Designing a minibinder for the ribonuclease P protein component

How do you grip a surface crowded with lysine and arginine? Their charged tips are well hydrated and their stems are flexible, so pairing with them has a cost as well as a reward. That is the problem on the ribonuclease P protein component of Candidatus Woesebacteria, where the site spans strands, helices and loops. All structures here, and all verdicts on whether binding rises, falls or holds, are computed rather than measured.

Target sequence: MALSFAHKIETPFGIEKVKKEGKIYQSENFGVAVLKRSDSGVSKFAVVVSNKISKLAVNRNRIKRAITDALRINLKKAPEGYDLVFLTKRSILIKTTEEVVKEVKSFLEKTSFNNNFK

Starting binder, 92 residues: MSERERLIKEIDEELEIVNYKMSILEEIWENLSQEQMKFEEEYREKKGRVSEEKFEYYKRLARESAIVDAKLIVLEDIKWDLLRRRSELRQQ

Structure prediction before any mutation:
């Protein structure tokens, strides 16, 4: 099941705000900008895969789908009231879908366990 | 200007340099990619019947692309560390 509209950051402006103002967390193959909202609603996400990483849409779509699917499966591990923008590193292209899914899950577990998003 | 503001400004200056270097390499990578795609289209259209000279050129493109990509990865790591440090300063 795809990530619902309620869990998507809907505008380019909203995505840019999170990238500029959010706290940056790093994983091996992606970074995540995390911004606390003024409300306590559901977490919202965006996944950014630059065309500068790969010109082939199939490569970009595989990576985007892998991250999005991992987020959907692990949604309850995300804190409420936050906007999260996943930004891929170039190294992600050589990773399998399974490796990407595992990395996203690990990221959410670490950040959810550490409640305050330091 | 506060100490925090000074440190952020220094990071922004370093980011500008890193982004500039990356933009040069990204343009080179894009040009190499376009040449690779041109060969791949010809290879498919001719069902693999391309000259040995063209295939050797394609292999050179692949090697050059790998070198550029490695440089971009190093610069990207530096960029991400700068972004993280700046975000921490903004959060106090």
């Amino acid at each position: 099941m795809a990530l619902s509209f309620a869990h998507k950051i809907e505008t380019p402006f909203g995505i840019e705000k999170v990238k500029k103002e959010g706290k940056i967390y790093q994983s091996e193959n992606f970074g995540v900008a995390v911004l606390k909202r003024s409300d306590s609603g559901v977490s919202k996400f965006a996944v950014v895969v630059s065309n500068k990483i790969s010109k082939l849409a199939v490569n970009r779509n595989r990576i985007k789908r892998a991250i999005t699917d991992a987020l959907r499966i692990n949604l309850k591990k995300a804190p409420e009231g936050y906007d999260l923008v996943f930004l891929t590193k170039r190294s992600i292209l050589i990773k399998t879908t399974e490796e990407v899914v595992k990395e996203v899950k690990s990221f959410l577990e670490k950040t959810s366990f550490n409640n305050n998003f330091k | 200007m506060s100490e925090r503001e000074r440190l952020i400004k220094e990071i922004d200056e370093e980011l500008e340099i890193v982004n500039y270097k990356m933009s040069i390499l990204e343009e080179i990578w894009e040009n190499l990619s376009q040449e690779q795609m041109k060969f791949e289209e010809e290879y498919r259209e001719k069902k693999g019947r391309v000259s040995e000279e063209k295939f050797e050129y394609y292999k050179r493109l692949a090697r050059e692309s790998a070198i550029v990509d490695a440089k971009l990865i190093v610069l990207e790591d530096i960029k991400w560390d700068l972004l993280r440090r700046r975000s921490e300063l903004r959060q106090q």

Each round substitutes binder residues in the reference, the best design so far.

Round 1. Alanine in place of Ser33, proline in place of Ile73, tyrosine in place of Trp80 and arginine in place of Gln91 are predicted to be severely damaging. No reliable complex emerges. In the reference, Trp80 on the second helix lies against the target's Ile24, Gln26, Gly31, Leu87 and Lys89, while Gln91 hydrogen-bonds to the target's Glu21 backbone. A smaller ring might cover less surface, but with four substitutions the cause stays open.

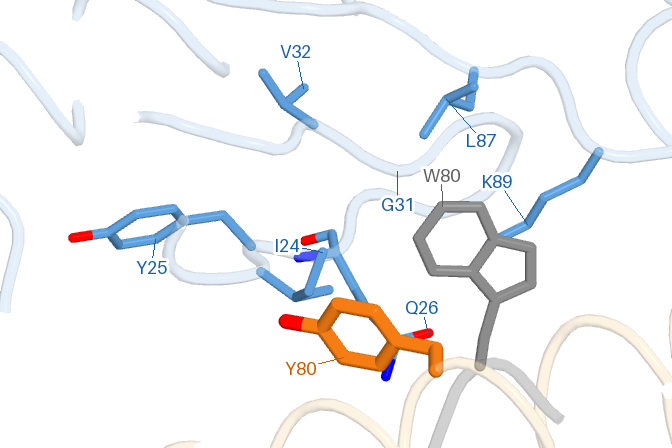
Tyrosine (orange) in place of Trp80 (gray), overlaid on the reference pose near target Ile24, Gln26, Leu87 and Lys89 (blue). In every panel, a dashed line is a polar contact in that particular model; the text counts only contacts that most of the models share.

Round 2. With glutamine in place of both Ser33 and Glu76, computed binding goes down sharply, leaving no dependable pose. Ser33, on the first helix, only grazes the target's Lys55. Glu76 rests against the target's Lys89 and Arg90 and hydrogen-bonds to the latter's backbone. Glutamine could make that bond too, so these contacts do not explain the drop.

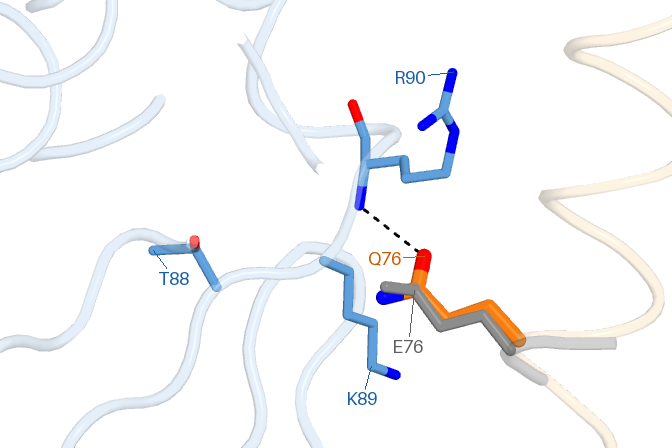
Glutamine in place of Glu76, with target Thr88, Lys89 and Arg90.

Round 3. Aspartate in place of Glu30 and glutamate in place of Arg84 are expected to enhance affinity greatly, and this becomes the reference. Asp30 keeps the salt bridge to the target's Lys55 and adds packing against it. Glu84 still touches the target's Ile24, and both it and binder Asp81 now hydrogen-bond to the target's Gln26. Trading a positive charge for a negative one plausibly suits this basic surface, though neither substitution is tested alone.

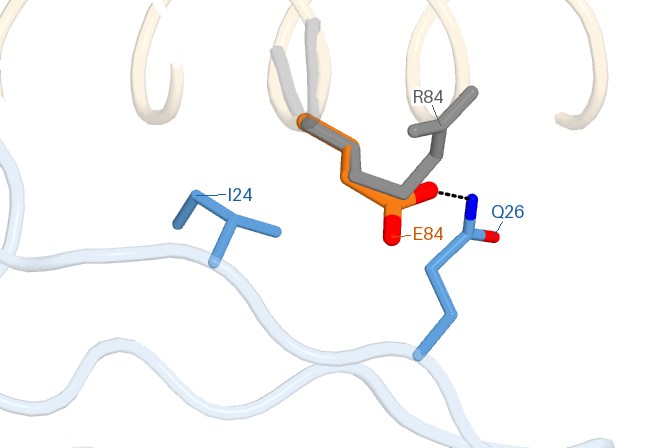
Glutamate in place of Arg84, with target Ile24 and Gln26.

Round 4. Given asparagine in place of Trp29 and phenylalanine in place of Trp80, the modelled interaction gets weaker. Phe80 retains the target's Gly31, Leu87 and Lys89 but loses Ile24 and Gln26, suggesting that a single ring cannot span the patch. Asn29 gives up Trp29's light touch on the target's Lys52, Ile53 and Arg90. Salt bridges also shift: binder Glu26 leaves Lys52 for Arg90, which pairs with binder Glu76 instead of Asp69.

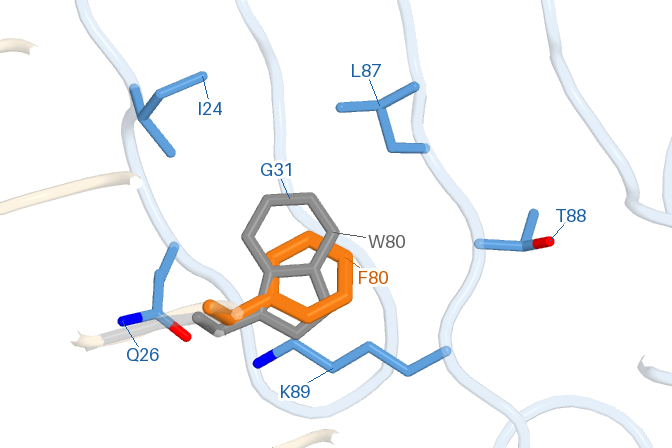
Phenylalanine in place of Trp80, with target Ile24, Gln26, Gly31, Leu87 and Lys89.

Round 5. Alanine in place of Trp80 with lysine in place of Glu84 is far inferior by the score. The binder finds no convincing placement. A methyl group offers little of the indole's packing surface, and lysine cannot accept a hydrogen bond from the target's Gln26 as glutamate can. Either loss could contribute.

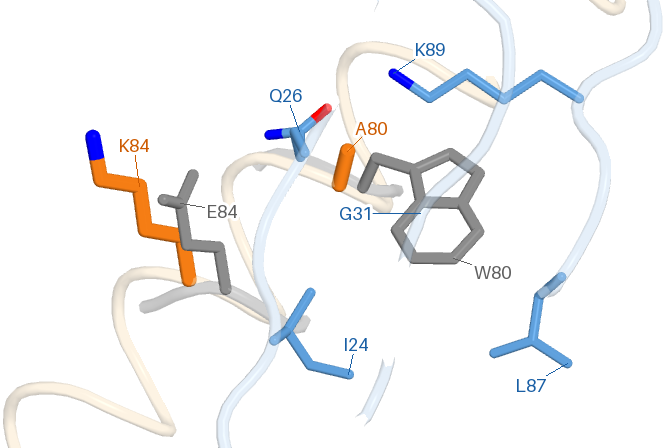
Alanine in place of Trp80 and lysine in place of Glu84, overlaid on the reference pose near target Ile24, Gln26 and Leu87.

Round 6. Isoleucine in place of the binder's Arg90 and asparagine in place of Gln91 are predicted to be tolerated, without displacing the reference. Ile90 loses the hydrogen bond to the target's Lys20 backbone, which therefore seems dispensable. Asn91, a shorter amide, keeps both the bond to the target's Glu21 backbone and the packing on its Lys23.

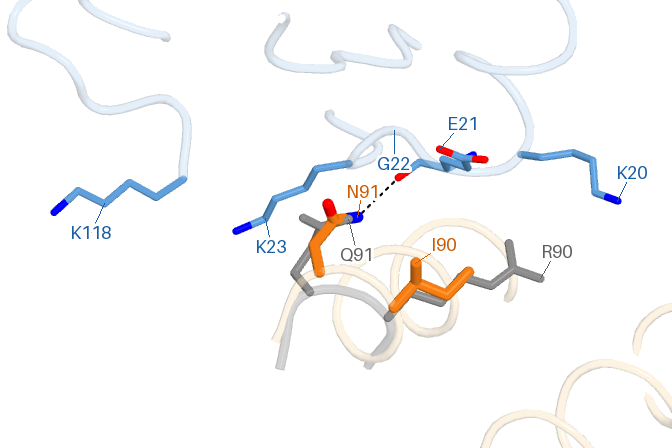
Isoleucine in place of binder Arg90 and asparagine in place of Gln91, with target Lys20, Glu21 and Lys23.

Round 7. Glutamine in place of Trp80 and alanine in place of Asp81 are expected to reduce affinity drastically. No trustworthy pose remains. Alanine cannot repeat Asp81's hydrogen bond to the target's Gln26, and a flexible amide is probably a poor stand-in for a broad ring over the target's Ile24 and Leu87.

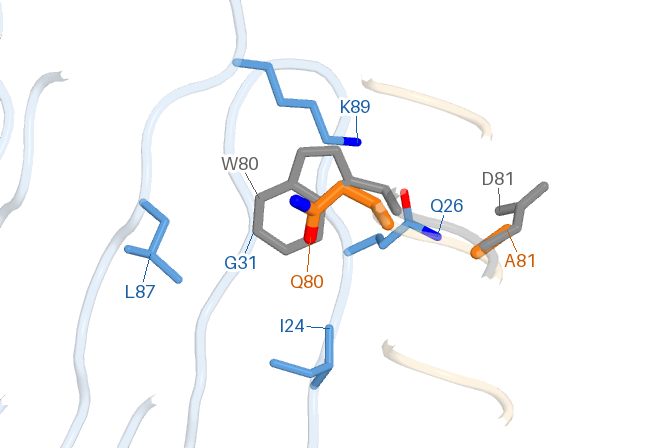
Glutamine in place of Trp80 and alanine in place of Asp81, overlaid on the reference pose near target Ile24, Gln26 and Leu87.

Round 8. Computed binding goes down steeply with tyrosine in place of Leu72 and arginine in place of Trp80. The docking becomes uncertain. Leu72 had nestled against the target's Arg90, where a larger ring may not fit, and Arg80 would bring positive charge to a largely nonpolar patch beside the target's Lys89.

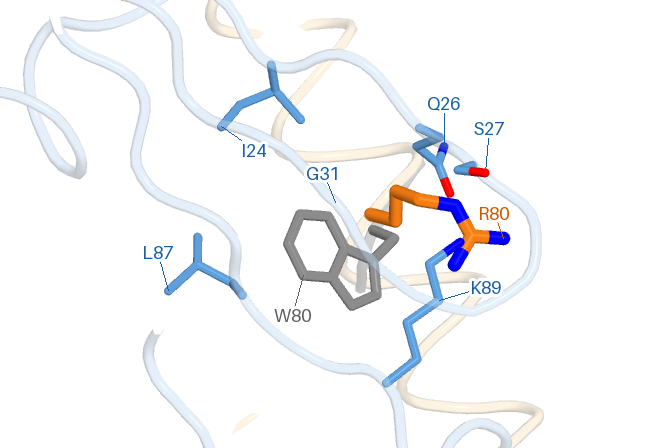
Arginine in place of Trp80, overlaid on the reference pose near target Ile24, Leu87 and Lys89.

Round 9. With glutamine in place of Trp80 and phenylalanine in place of the binder's Arg90, the modelled interaction gets much weaker. The binder docks differently, and neither new residue keeps a lasting contact. Since round 6 suggests that the arginine is expendable, losing tryptophan is the likelier cause.

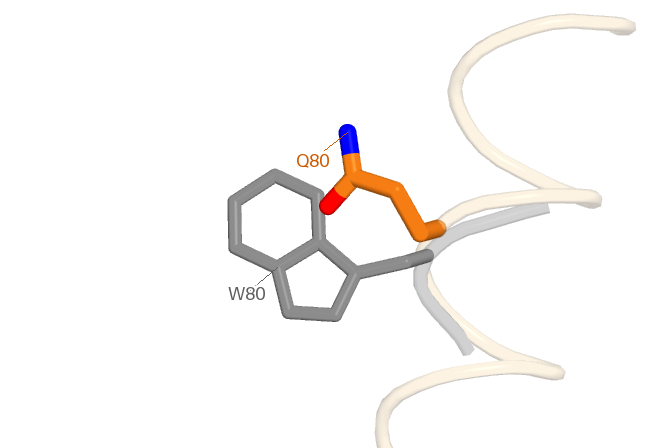
Glutamine in place of Trp80, with the reference binder overlaid on the new pose and no target residue near enough to draw.

Round 10. Glycine in place of Asp69, phenylalanine in place of Glu76, arginine in place of Trp80 and glutamate in place of Ser87 are predicted to be heavily damaging. No credible complex results. Besides the indole, this removes the side chains that form a salt bridge to the target's Arg90 (Asp69) and hydrogen bonds to its Arg90 and Ile24 backbones (Glu76 and Ser87). Their separate effects cannot be untangled.

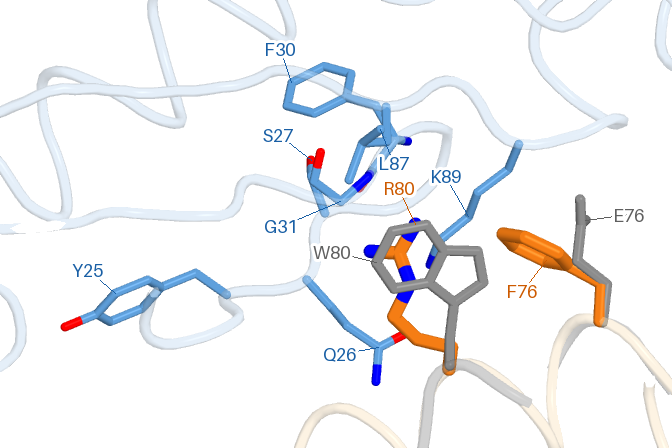
Arginine in place of Trp80 and phenylalanine in place of Glu76, overlaid on the reference pose near target Gln26, Leu87 and Lys89.

Round 11. Asparagine in place of Gln34 and of Asp77, glutamine in place of Glu76 and histidine in place of Gln91 are predicted to be advantageous, giving a new reference. Asn34 gains a hydrogen bond to the target's Lys55, binder Trp29 and Ser33 settle against that lysine, and Trp29 also packs on the target's Lys52. Gln76 and His91 preserve their predecessors' contacts, while Asn77 brushes the target's Lys89. The first helix's closer fit may outweigh contacts lost with the target's Lys20, Lys23 and Ile24. Gln76 is acceptable here, which casts suspicion on Gln33 in round 2, although the backgrounds differ.

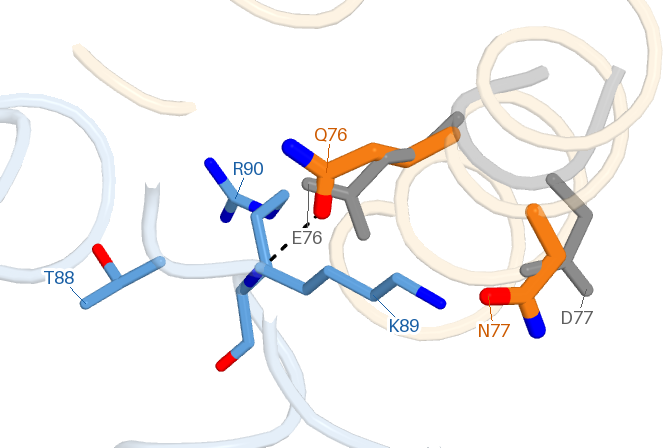
Glutamine in place of Glu76 and asparagine in place of Asp77, with target Thr88, Lys89 and Arg90.

Round 12. Glutamate in place of Asp30 and isoleucine in place of Met37 leave computed binding about level, so the reference stays. Either acid packs on the target's Lys55 and forms a salt bridge with it, and Ile37 adds packing there. This hints that position 84 mattered more than position 30 in round 3.

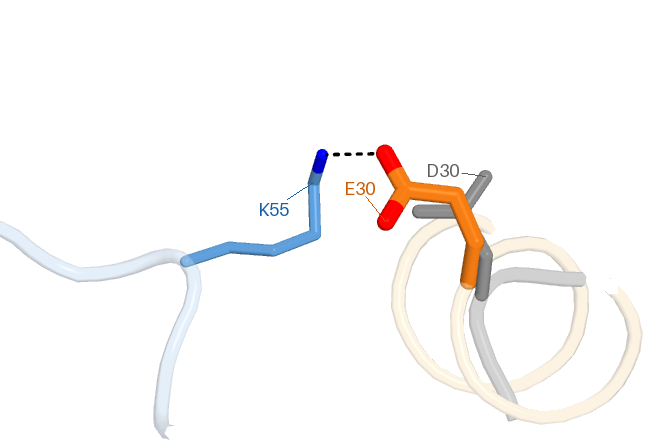
Glutamate in place of Asp30, with target Lys55.

Round 13. Asparagine in place of Asp69 together with proline in place of Lys71 is superior by the score and becomes the reference. Asn69 exchanges a salt bridge with the target's Arg90 for a hydrogen bond, while binder Glu26 takes over the charge pairing. Binder Ser87 regains the target's Lys23. Neither Lys71 nor Pro71 has a persistent target contact; proline might adjust the helix's shape, but its contribution is unclear.

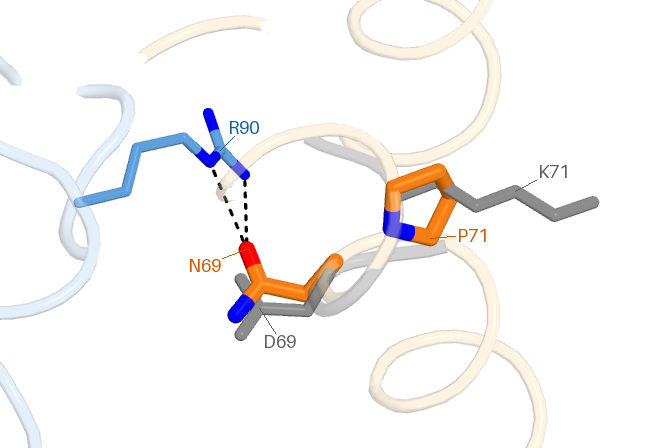
Asparagine in place of Asp69 and proline in place of Lys71, with target Arg90.

Round 14. Glutamate in place of Asp30, leucine in place of Gln76, and arginine in place of both Trp80 and Glu84 are expected to reduce affinity severely. The pose is no longer well defined. Leucine cannot supply Gln76's hydrogen bond to the target's Arg90 backbone, and the arginines displace the indole and an acidic partner of the target's Gln26. Glu30 is the weakest suspect, given round 12.

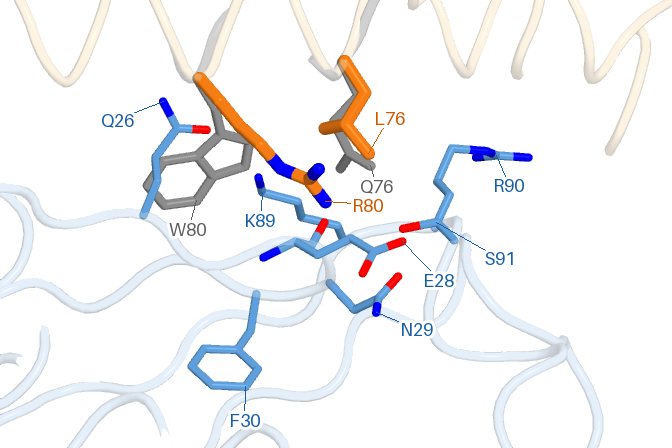
Arginine in place of Trp80 and leucine in place of Gln76, overlaid on the reference pose near target Gln26, Lys89 and Arg90.

Round 15. The modelled interaction gets far weaker with serine in place of Trp80 and leucine in place of Glu84. No arrangement is predicted with confidence. Serine is presumably too small to cover the target's strands, and leucine cannot hydrogen-bond to its Gln26.

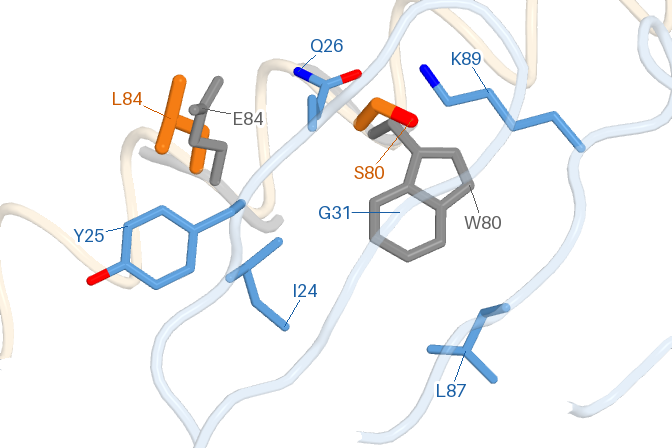
Serine in place of Trp80 and leucine in place of Glu84, overlaid on the reference pose near target Ile24, Gln26 and Leu87.

Round 16. Tyrosine in place of Glu40 and lysine in place of the binder's Arg90 are predicted to be tolerated, and the reference stands. Tyr40 packs on the target's Leu56, which glutamate only skimmed. Lys90 drops a faint contact with the target's Lys20, and binder Ser87 slips off the target's Lys23. These peripheral changes may be minor or may cancel.

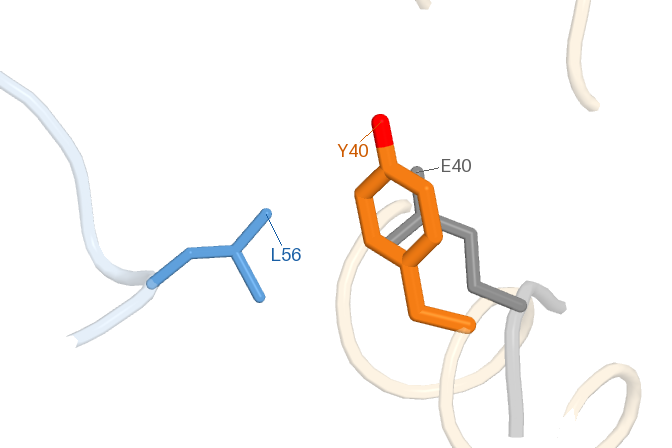
Tyrosine in place of Glu40, with target Leu56.

The best design comes from round 13, with a confidently modelled interface and predicted binding far above the start. It carries Asp30, Asn34, Asn69, Pro71, Gln76, Asn77, Glu84 and His91.

Final sequence: MSERERLIKEIDEELEIVNYKMSILEEIWDNLSNEQMKFEEEYREKKGRVSEEKFEYYKRLARESAIVNAPLIVLQNIKWDLLERRSELRHQ

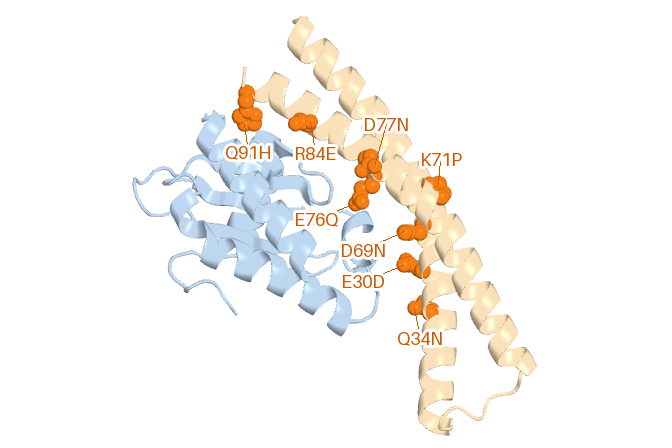
The final complex, with the target pale blue, the binder pale orange and side chains that differ from the start as orange spheres.

Above all, the predictions favor tryptophan at binder position 80, spread across the target's Ile24, Gln26, Gly31, Leu87 and Lys89. Every variant lacking it fares worse, the phenylalanine one least so, though all carry other substitutions too. Beside it, they favor acids at 81 and 84 to hydrogen-bond with the target's Gln26.

Around the target's Arg90, the favored binder offers Glu26 for charge pairing, Leu72 for packing and polar groups at 69 and 76, where neutral amides suffice. The target's Lys52 and Lys55 are served by an acid at binder position 30, with Trp29 and a small Ser33 packed alongside. Binder Ser87 and a polar residue at 91 bond to the target's backbone, while binder positions 37, 40 and 90 appear permissive.

The predictions argue against smaller or charged replacements for Trp80 and, less firmly, against a basic residue at 84 or a nonpolar one at 76. Acids seem useful where they have a definite partner, but even this basic target does not call for one at every polar contact.